# A minibinder against mouse heat shock protein beta-8

The starting design was an 89-residue minibinder that laid an extended N-terminal loop and two of its three helices against the sHSP domain of mouse heat shock protein beta-8. Every structure and effect on binding described here came from computation, not experiment.

Target sequence: RFGVPAEGRSPPPFPGEPWKVCVNVHSFKPEELMVKTKDGYVEVSGKHEEKQQEGGIVSKNFTKKIQLPAEVDPATVFASLSPEGLLIIEAPQVPPYSPFGESSFNNE

Starting design: QEEIPVSIGLGLFQDPRQAPRGAGEAFARFAAENLRERARSPDLARRMEAALLMMLDRYAPYFKSRREVREARRAIRRFAREKRRRLAQ

Co-folded model of the target and the binder:
Amino acid sequence: RFGVPAEGRSPPPFPGEPWKVCVNVHSFKPEELMVKTKDGYVEVSGKHEEKQQEGGIVSKNFTKKIQLPAEVDPATVFASLSPEGLLIIEAPQVPPYSPFGESSFNNE
Amino acid sequence: QEEIPVSIGLGLFQDPRQAPRGAGEAFARFAAENLRERARSPDLARRMEAALLMMLDRYAPYFKSRREVREARRAIRRFAREKRRRLAQ
Repeated sequence: RFGVPAEGRSPPPFPGEPWKVCVNVHSFKPEELMVKTKDGYVEVSGKHEEKQQEGGIVSKNFTKKIQLPAEVDPATVFASLSPEGLLIIEAPQVPPYSPFGESSFNNE
Repeated sequence: QEEIPVSIGLGLFQDPRQAPRGAGEAFARFAAENLRERARSPDLARRMEAALLMMLDRYAPYFKSRREVREARRAIRRFAREKRRRLAQ
């Protein structure tokens, strides 16, 4: 159904749902967060410093690696942060169907 | 492959049904930030442009008007073209 390269311009019957992962980062301000792709993963990290009442500083670090599906191009991964502290990571992905036979399109 | 930083857009994708006035402009600014910060080659800029346009189309039904969508699409194409030109220098 979905047209691959030969018919990529035509409207597909329906493109697949985007790949989407949500990460709770409520404890971090937007400027404390970093998202990047590397080696087939999305890495979400955060660093937060909190001043203690006795004067010390406590740092909290967070790192989460999420493997990208094979059908996701790392360059097309995008992130948004809700006011409630939910980080939404999305990317388009190739639909699971392929007219070429074997599941090489889904198991690459 | 190298590390590619991902820009974090604020407030746009959690609930597109809550899209405020100017959601198209906000999406275009989100696209511009991603292209500015992440596209380090003309090929990356083209791939990012295509993906951003696909995501715009997914969220388009929630925008207040078709004009907003058209303007955002035009802006995304312009940002990507401009980025490719700068990378070719």

The loop ran like an extra strand, pairing its backbone with target T37 and V35 through binder I4 and V6, then with target A79 and L81 through binder G9 and G11. Binder V6, I8 and L10 covered a hydrophobic stretch that included target P30, L33, V35 and L81. From the helices, binder F30, N34, A51, L52 and M55 gathered around target F78. At the rim, binder R38 hydrogen-bonded to the target backbone, while binder R47 and R58 formed salt bridges with target D73 and E17.

Each step mutated the parent, meaning the best design up to that point. Residues below belong to the binder unless labelled as the target's.

## The N-terminal loop and helix 1

The first step combined E3R, I8R, L10R and R40S and was predicted to be very harmful. E3 had formed a salt bridge with target K36, I8 and L10 had lain on the hydrophobic stretch, and R40 had no regular partner. The mutant could not be placed reliably. Reversing one charge and putting two more on nonpolar surface were plausible causes, but their effects could not be separated.

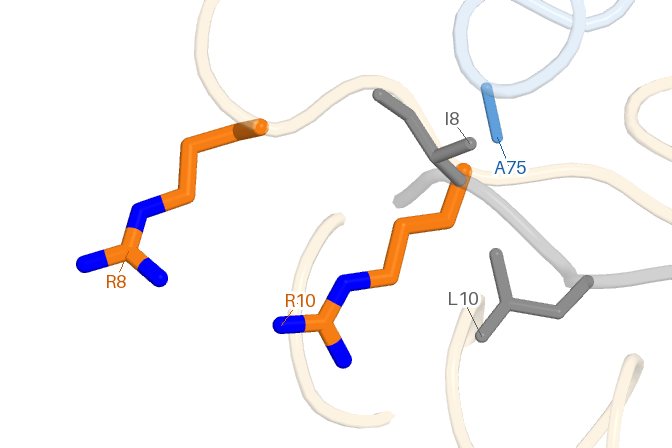
I8R and L10R near target A75, with the parent overlaid on the new pose, old side chains in gray, new ones in orange and the target in blue. Only one of the repeated predictions is pictured each time, with dashes for its possible hydrogen bonds; the description keeps to bonds found in a majority of the models.

P20G scored below the parent. Neither residue held a lasting contact with the target, but G9 lost its backbone hydrogen bond to target L81 as the loop's contacts rearranged. Glycine's flexibility may have loosened the connection to the helices.

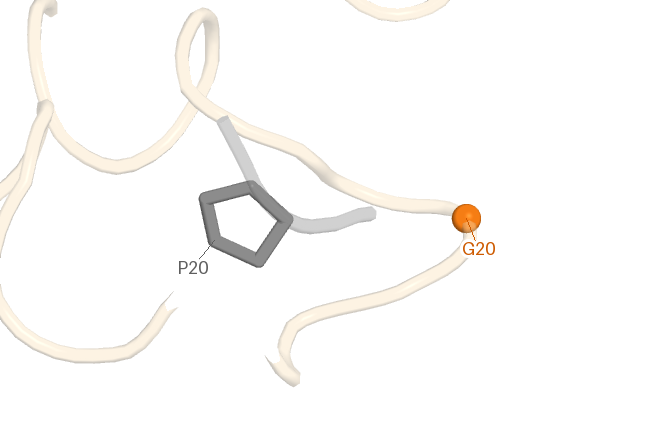
P20G, with the parent overlaid on the new pose and no target residue near enough to draw.

With F30M, predicted affinity fell. Methionine still reached target F78, although neighboring N34 no longer did. A flexible chain probably supported this cluster less well than a rigid aromatic ring.

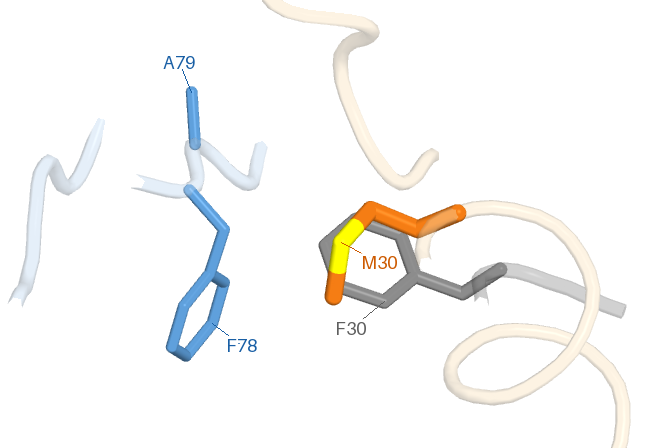
F30M beside target F78 and A79.

## The helices and their polar rim

E68A was predicted to be harmless, but brought no gain and was not kept. This helix 3 position made no steady contact as either glutamate or alanine, which fitted the flat result.

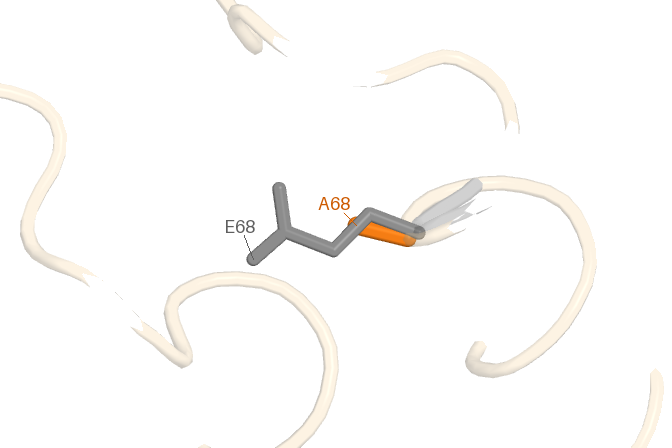
E68A, with the parent superposed and no target residue within drawing range.

R38I made the design far less likely to bind, by the model. The arginine had reached from helix 1 to the backbone of target A75 and V77, and with isoleucine no dependable binding mode emerged. An isoleucine side chain cannot donate hydrogen bonds to backbone carbonyls, so this single mutation suggested that those bonds helped anchor the helix.

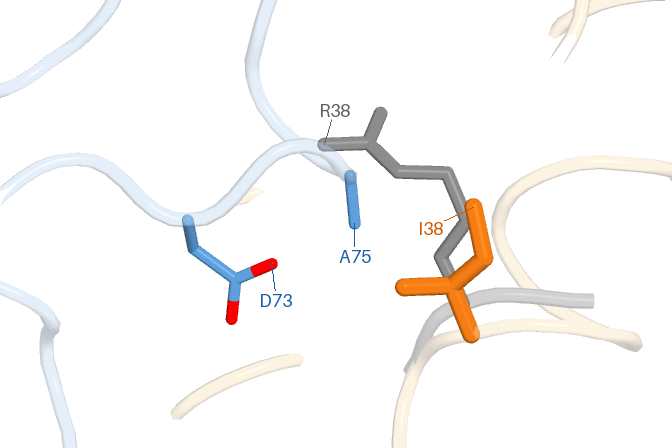
R38I near target D73 and A75, with the parent overlaid on the new pose.

V6E, F13H, R47H and R58M together were predicted to bind worse. V6 had rested against target V35 and F78, F13 had only grazed the surface, and the arginines had paired with target D73 and E17. The mutant's placement was uncertain. A carboxylate in a hydrophobic site or the removal of the salt-bridging arginines could each have contributed.

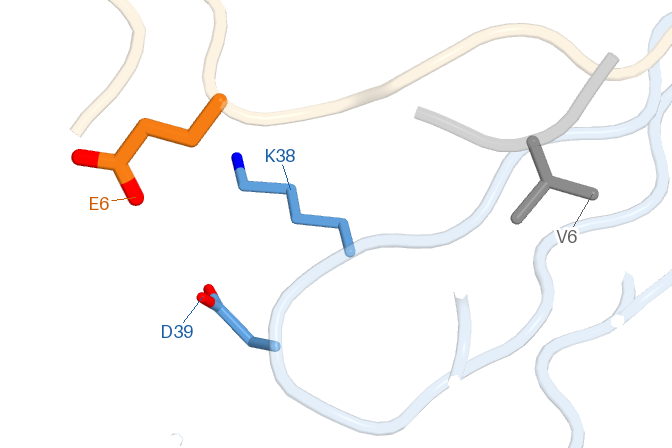
V6E near target K38 and D39, with the parent superposed.

M55K was predicted to be helpful, and this design became the parent. On helix 2, methionine had lain against both target F78 and target E90. Lysine formed a salt bridge with that glutamate, probably suiting the site because it offered similar reach with a complementary charge at the tip.

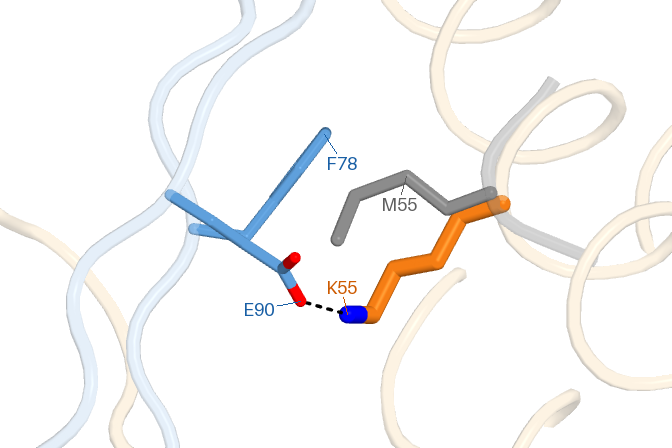
M55K beside target F78 and E90.

## The connecting loop and helix 3

F13R left predicted affinity about level and was not retained. Phenylalanine had only brushed target S80, whereas arginine lay against target P83 and formed a salt bridge with target E84. Exposed ion pairs often do little more than repay the cost of shedding water, which may have applied here.

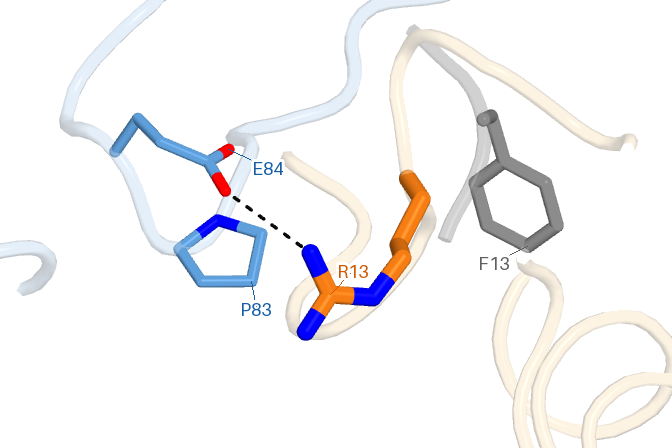
F13R beside target P83 and E84, with the parent overlaid on the new pose.

A19M scored above the parent and was carried forward. Neither side chain at this loop position engaged the target consistently, and the contacts gave no clear explanation for the gain.

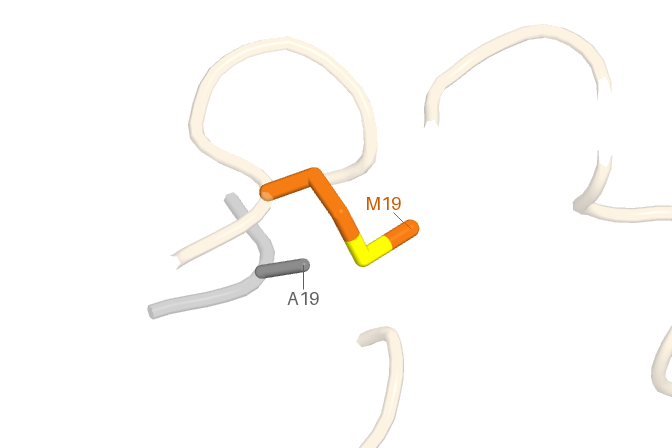
A19M, with no target residue close enough to show.

E71R was predicted to be neutral and was set aside. The charge reversal lay on helix 3, where neither residue had a stable target partner. Contacts shifted elsewhere, notably around Q14, to no net effect.

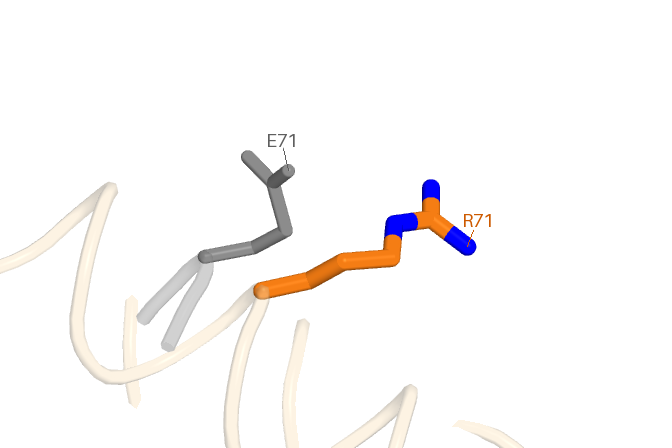
E71R, with no target residue near enough to draw.

## The strand at V6 and the face of helix 2

Predicted affinity fell with V6A, Q14I, K55I and D57E. The binder shifted, and A6 kept neither valine's backbone pairing with target V35 nor its close packing. I55 touched target E90 but could not form a salt bridge. I14 traded a hydrogen bond with target S80 for contact with target K20 and I88, while E57, unlike the shorter aspartate, reached target F14. The losses at positions 6 and 55 seemed the likeliest causes, though neither was isolated here.

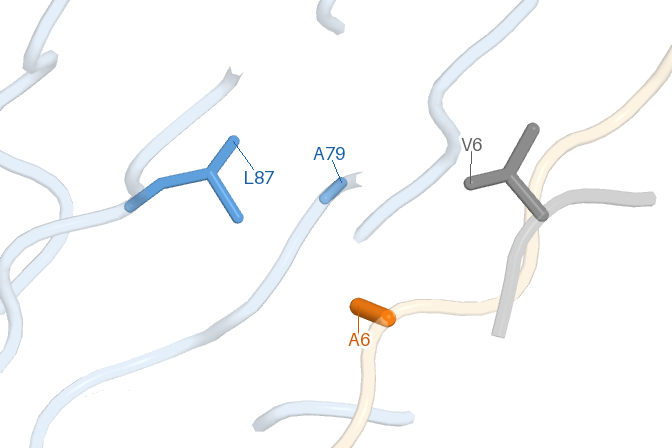
V6A near target A79 and L87, with the parent overlaid on the new pose.

The combination of Q1N, V6L, A51M and L52F scored far below the parent. Q1 had made a backbone hydrogen bond to target D39, and V6, A51 and L52 had all touched target F78. No trustworthy pose was found afterwards. Enlarging three side chains around the same ring may have overcrowded it.

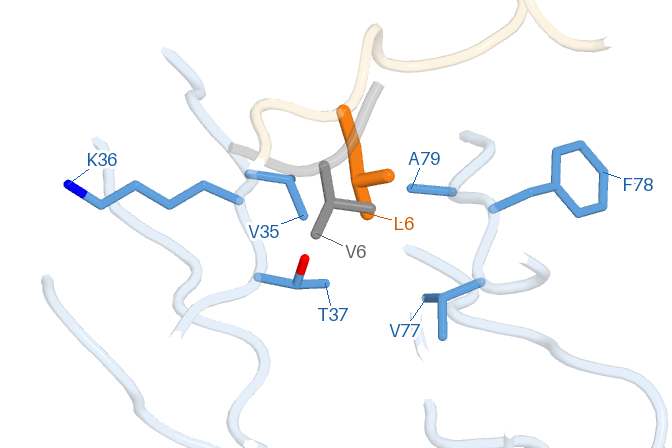
V6L among target V35, K36, T37, V77, F78 and A79.

K55M, restoring the original residue in a parent that now carried M19, was predicted to be very harmful. The salt bridge to target E90 disappeared, and methionine only skimmed target F78. Farther away, I8 lost contact with target L33 and L87. The reversal supported the inference that this site needed a positive charge.

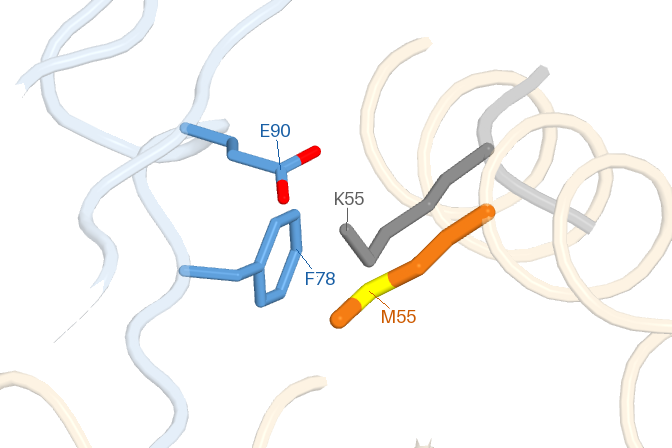
K55M beside target F78 and E90.

The K55R mutant was predicted to bind worse. Arginine preserved the salt bridge to target E90 and leaned on target F78, but A50 lost contact with target P96, and I8 with target L87. Charge alone was apparently insufficient, and the broad guanidinium group may have fitted less comfortably than lysine's small amine.

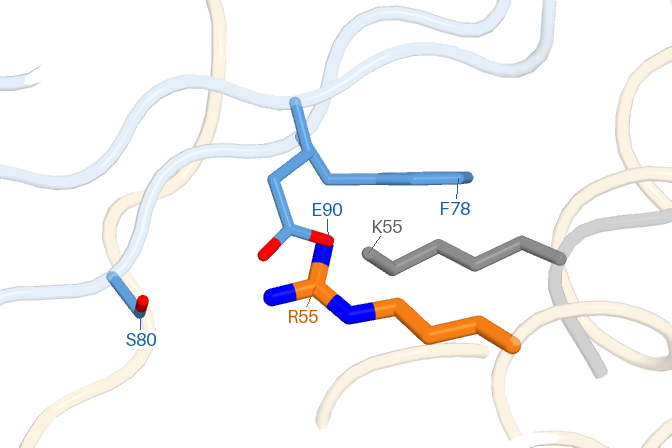
K55R with target F78, S80 and E90.

## The loop along target S80 to I88

With S7P, Q14E, P20A and M48L, predicted affinity rose sharply, and all four passed into the new parent. Q14 had hydrogen-bonded to target S80 and touched target S82, whereas E14 lay along target L81, S82 and I88. On helix 2, M48 had met target A75, while L48 joined the cluster around target F78. Position 7 still only grazed target A79, and position 20 remained without a steady partner. Better packing at 14 or 48 could have helped, as could proline stiffening the loop, but no single mutation could be credited.

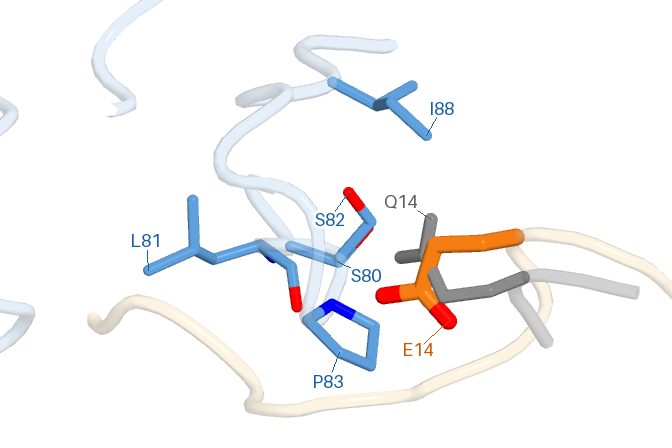
Q14E beside target S80, L81, S82, P83 and I88.

The I8R mutant was predicted to bind much worse. Isoleucine had nestled among target L33, V35, S80, L81 and L87. Arginine still touched target L33 and hydrogen-bonded to the backbone of target P30 and L33, but L10 lost its packing and G11 its backbone bond to target L81. A long, charged side chain in this hydrophobic pocket seemed to unseat the adjoining loop.

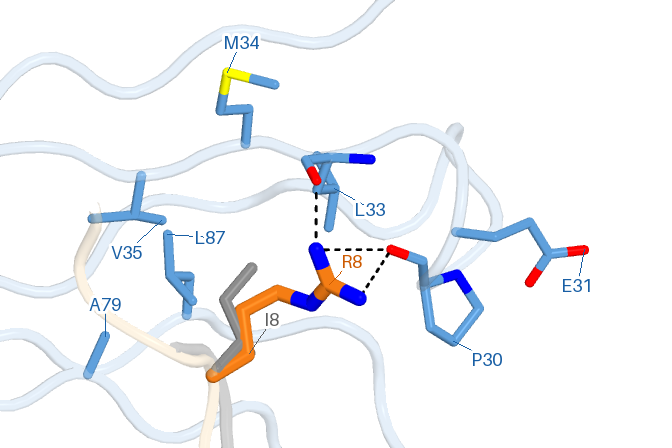
I8R among target P30, L33, V35, A79 and L87.

P7A, L10P, E14Q and L48I together scored below the parent. A7, like proline, scarcely met target A79. P10 gave up leucine's packing against target P30 and L81, Q14 kept target S82 and I88 but not target L81, and I48 faced target A75 instead of target F78. Thinner coverage of both hydrophobic patches was a reasonable explanation.

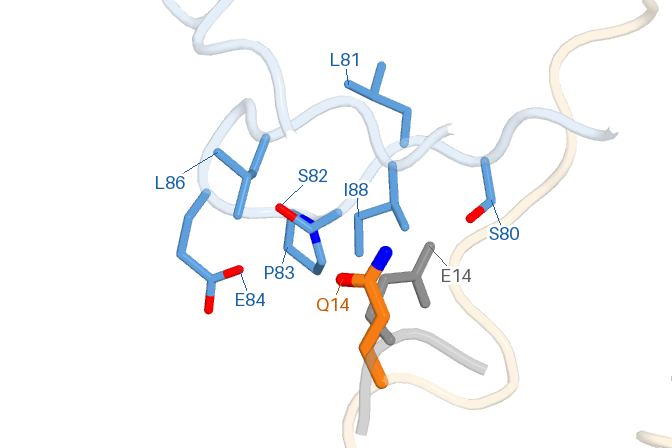
E14Q with target L81, S82, I88 and their neighbors.

P7R, L10P, E14Q and K55L made the design much less likely to bind, by the model. R7 remained at the margin, P10 again made only glancing contact, and Q14 retained just target S82. L55 lay against target P18, F78 and E90, leaving the glutamate without its lysine partner. That loss fitted the earlier results at position 55, although the other mutations could have shared the blame.

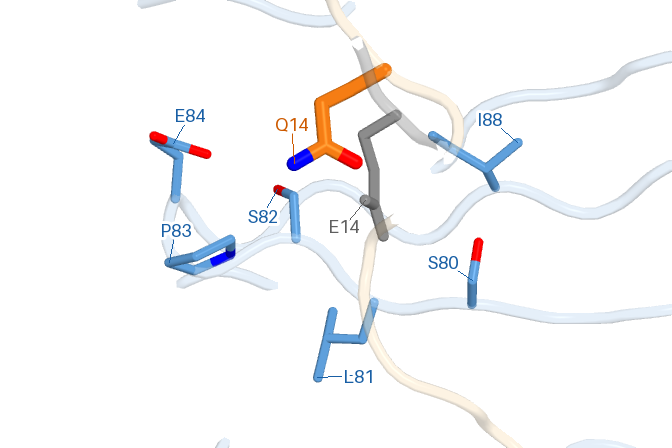
E14Q beside target S80 through E84 and target I88.

E14L scored about level with the parent and was not adopted. Leucine let go of target L81, S82 and I88, while neighboring F13 moved onto target S82, P83 and I88. The phenylalanine may have compensated, which suggested that glutamate itself was not essential here.

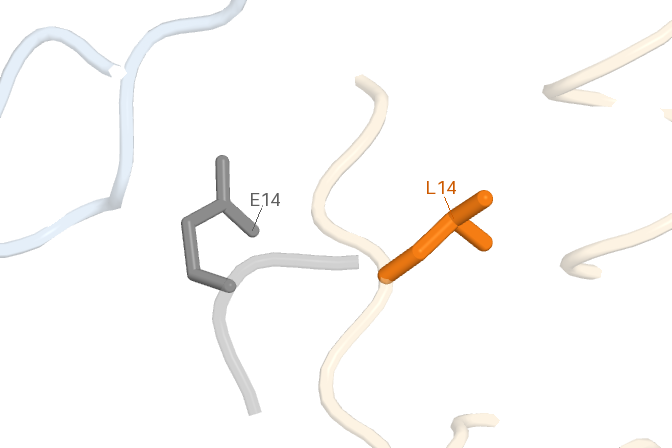
E14L, with the parent overlaid on the new pose and no target residue close enough to draw.

## The interface as a whole

The best design carried S7P, Q14E, A19M, P20A, M48L and M55K. It was predicted to bind far better than the starting design, and its interface was modelled with confidence.

Final design: QEEIPVPIGLGLFEDPRQMARGAGEAFARFAAENLRERARSPDLARRLEAALLMKLDRYAPYFKSRREVREARRAIRRFAREKRRRLAQ

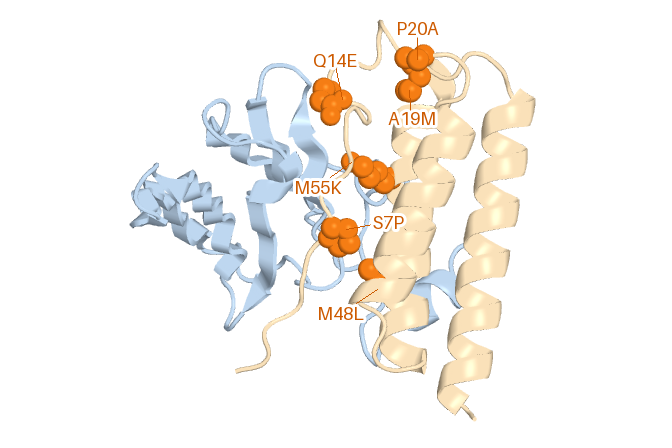
The final complex, with the target in pale blue, the binder in pale orange and side chains that differ from the start as orange spheres.

The predictions favored an extended loop whose backbone paired with target V35, T37, A79 and L81, with branched hydrophobic side chains at binder positions 6, 8 and 10. The evidence was clearest for I8, the only one of these mutated alone. They also favored a snug collar around target F78, made of aromatic F30, small A51 and leucines at 48 and 52, although the last three were tested only in combinations.

At the rim, the model preferred arginine at 38 for bonding to the target backbone, and lysine at 55, over both methionine and arginine, for pairing with target E90. The best design also kept salt bridges from E3, R47 and R58. Positions 13, 14, 68 and 71 tolerated the single mutations tried, and methionine was preferred at 19 for no evident reason. By these predictions, the things to avoid were charges on the loop's hydrophobic face, proline at 10, glycine at 20, several bulkier residues at once around target F78, and nonpolar replacements for R38 or K55.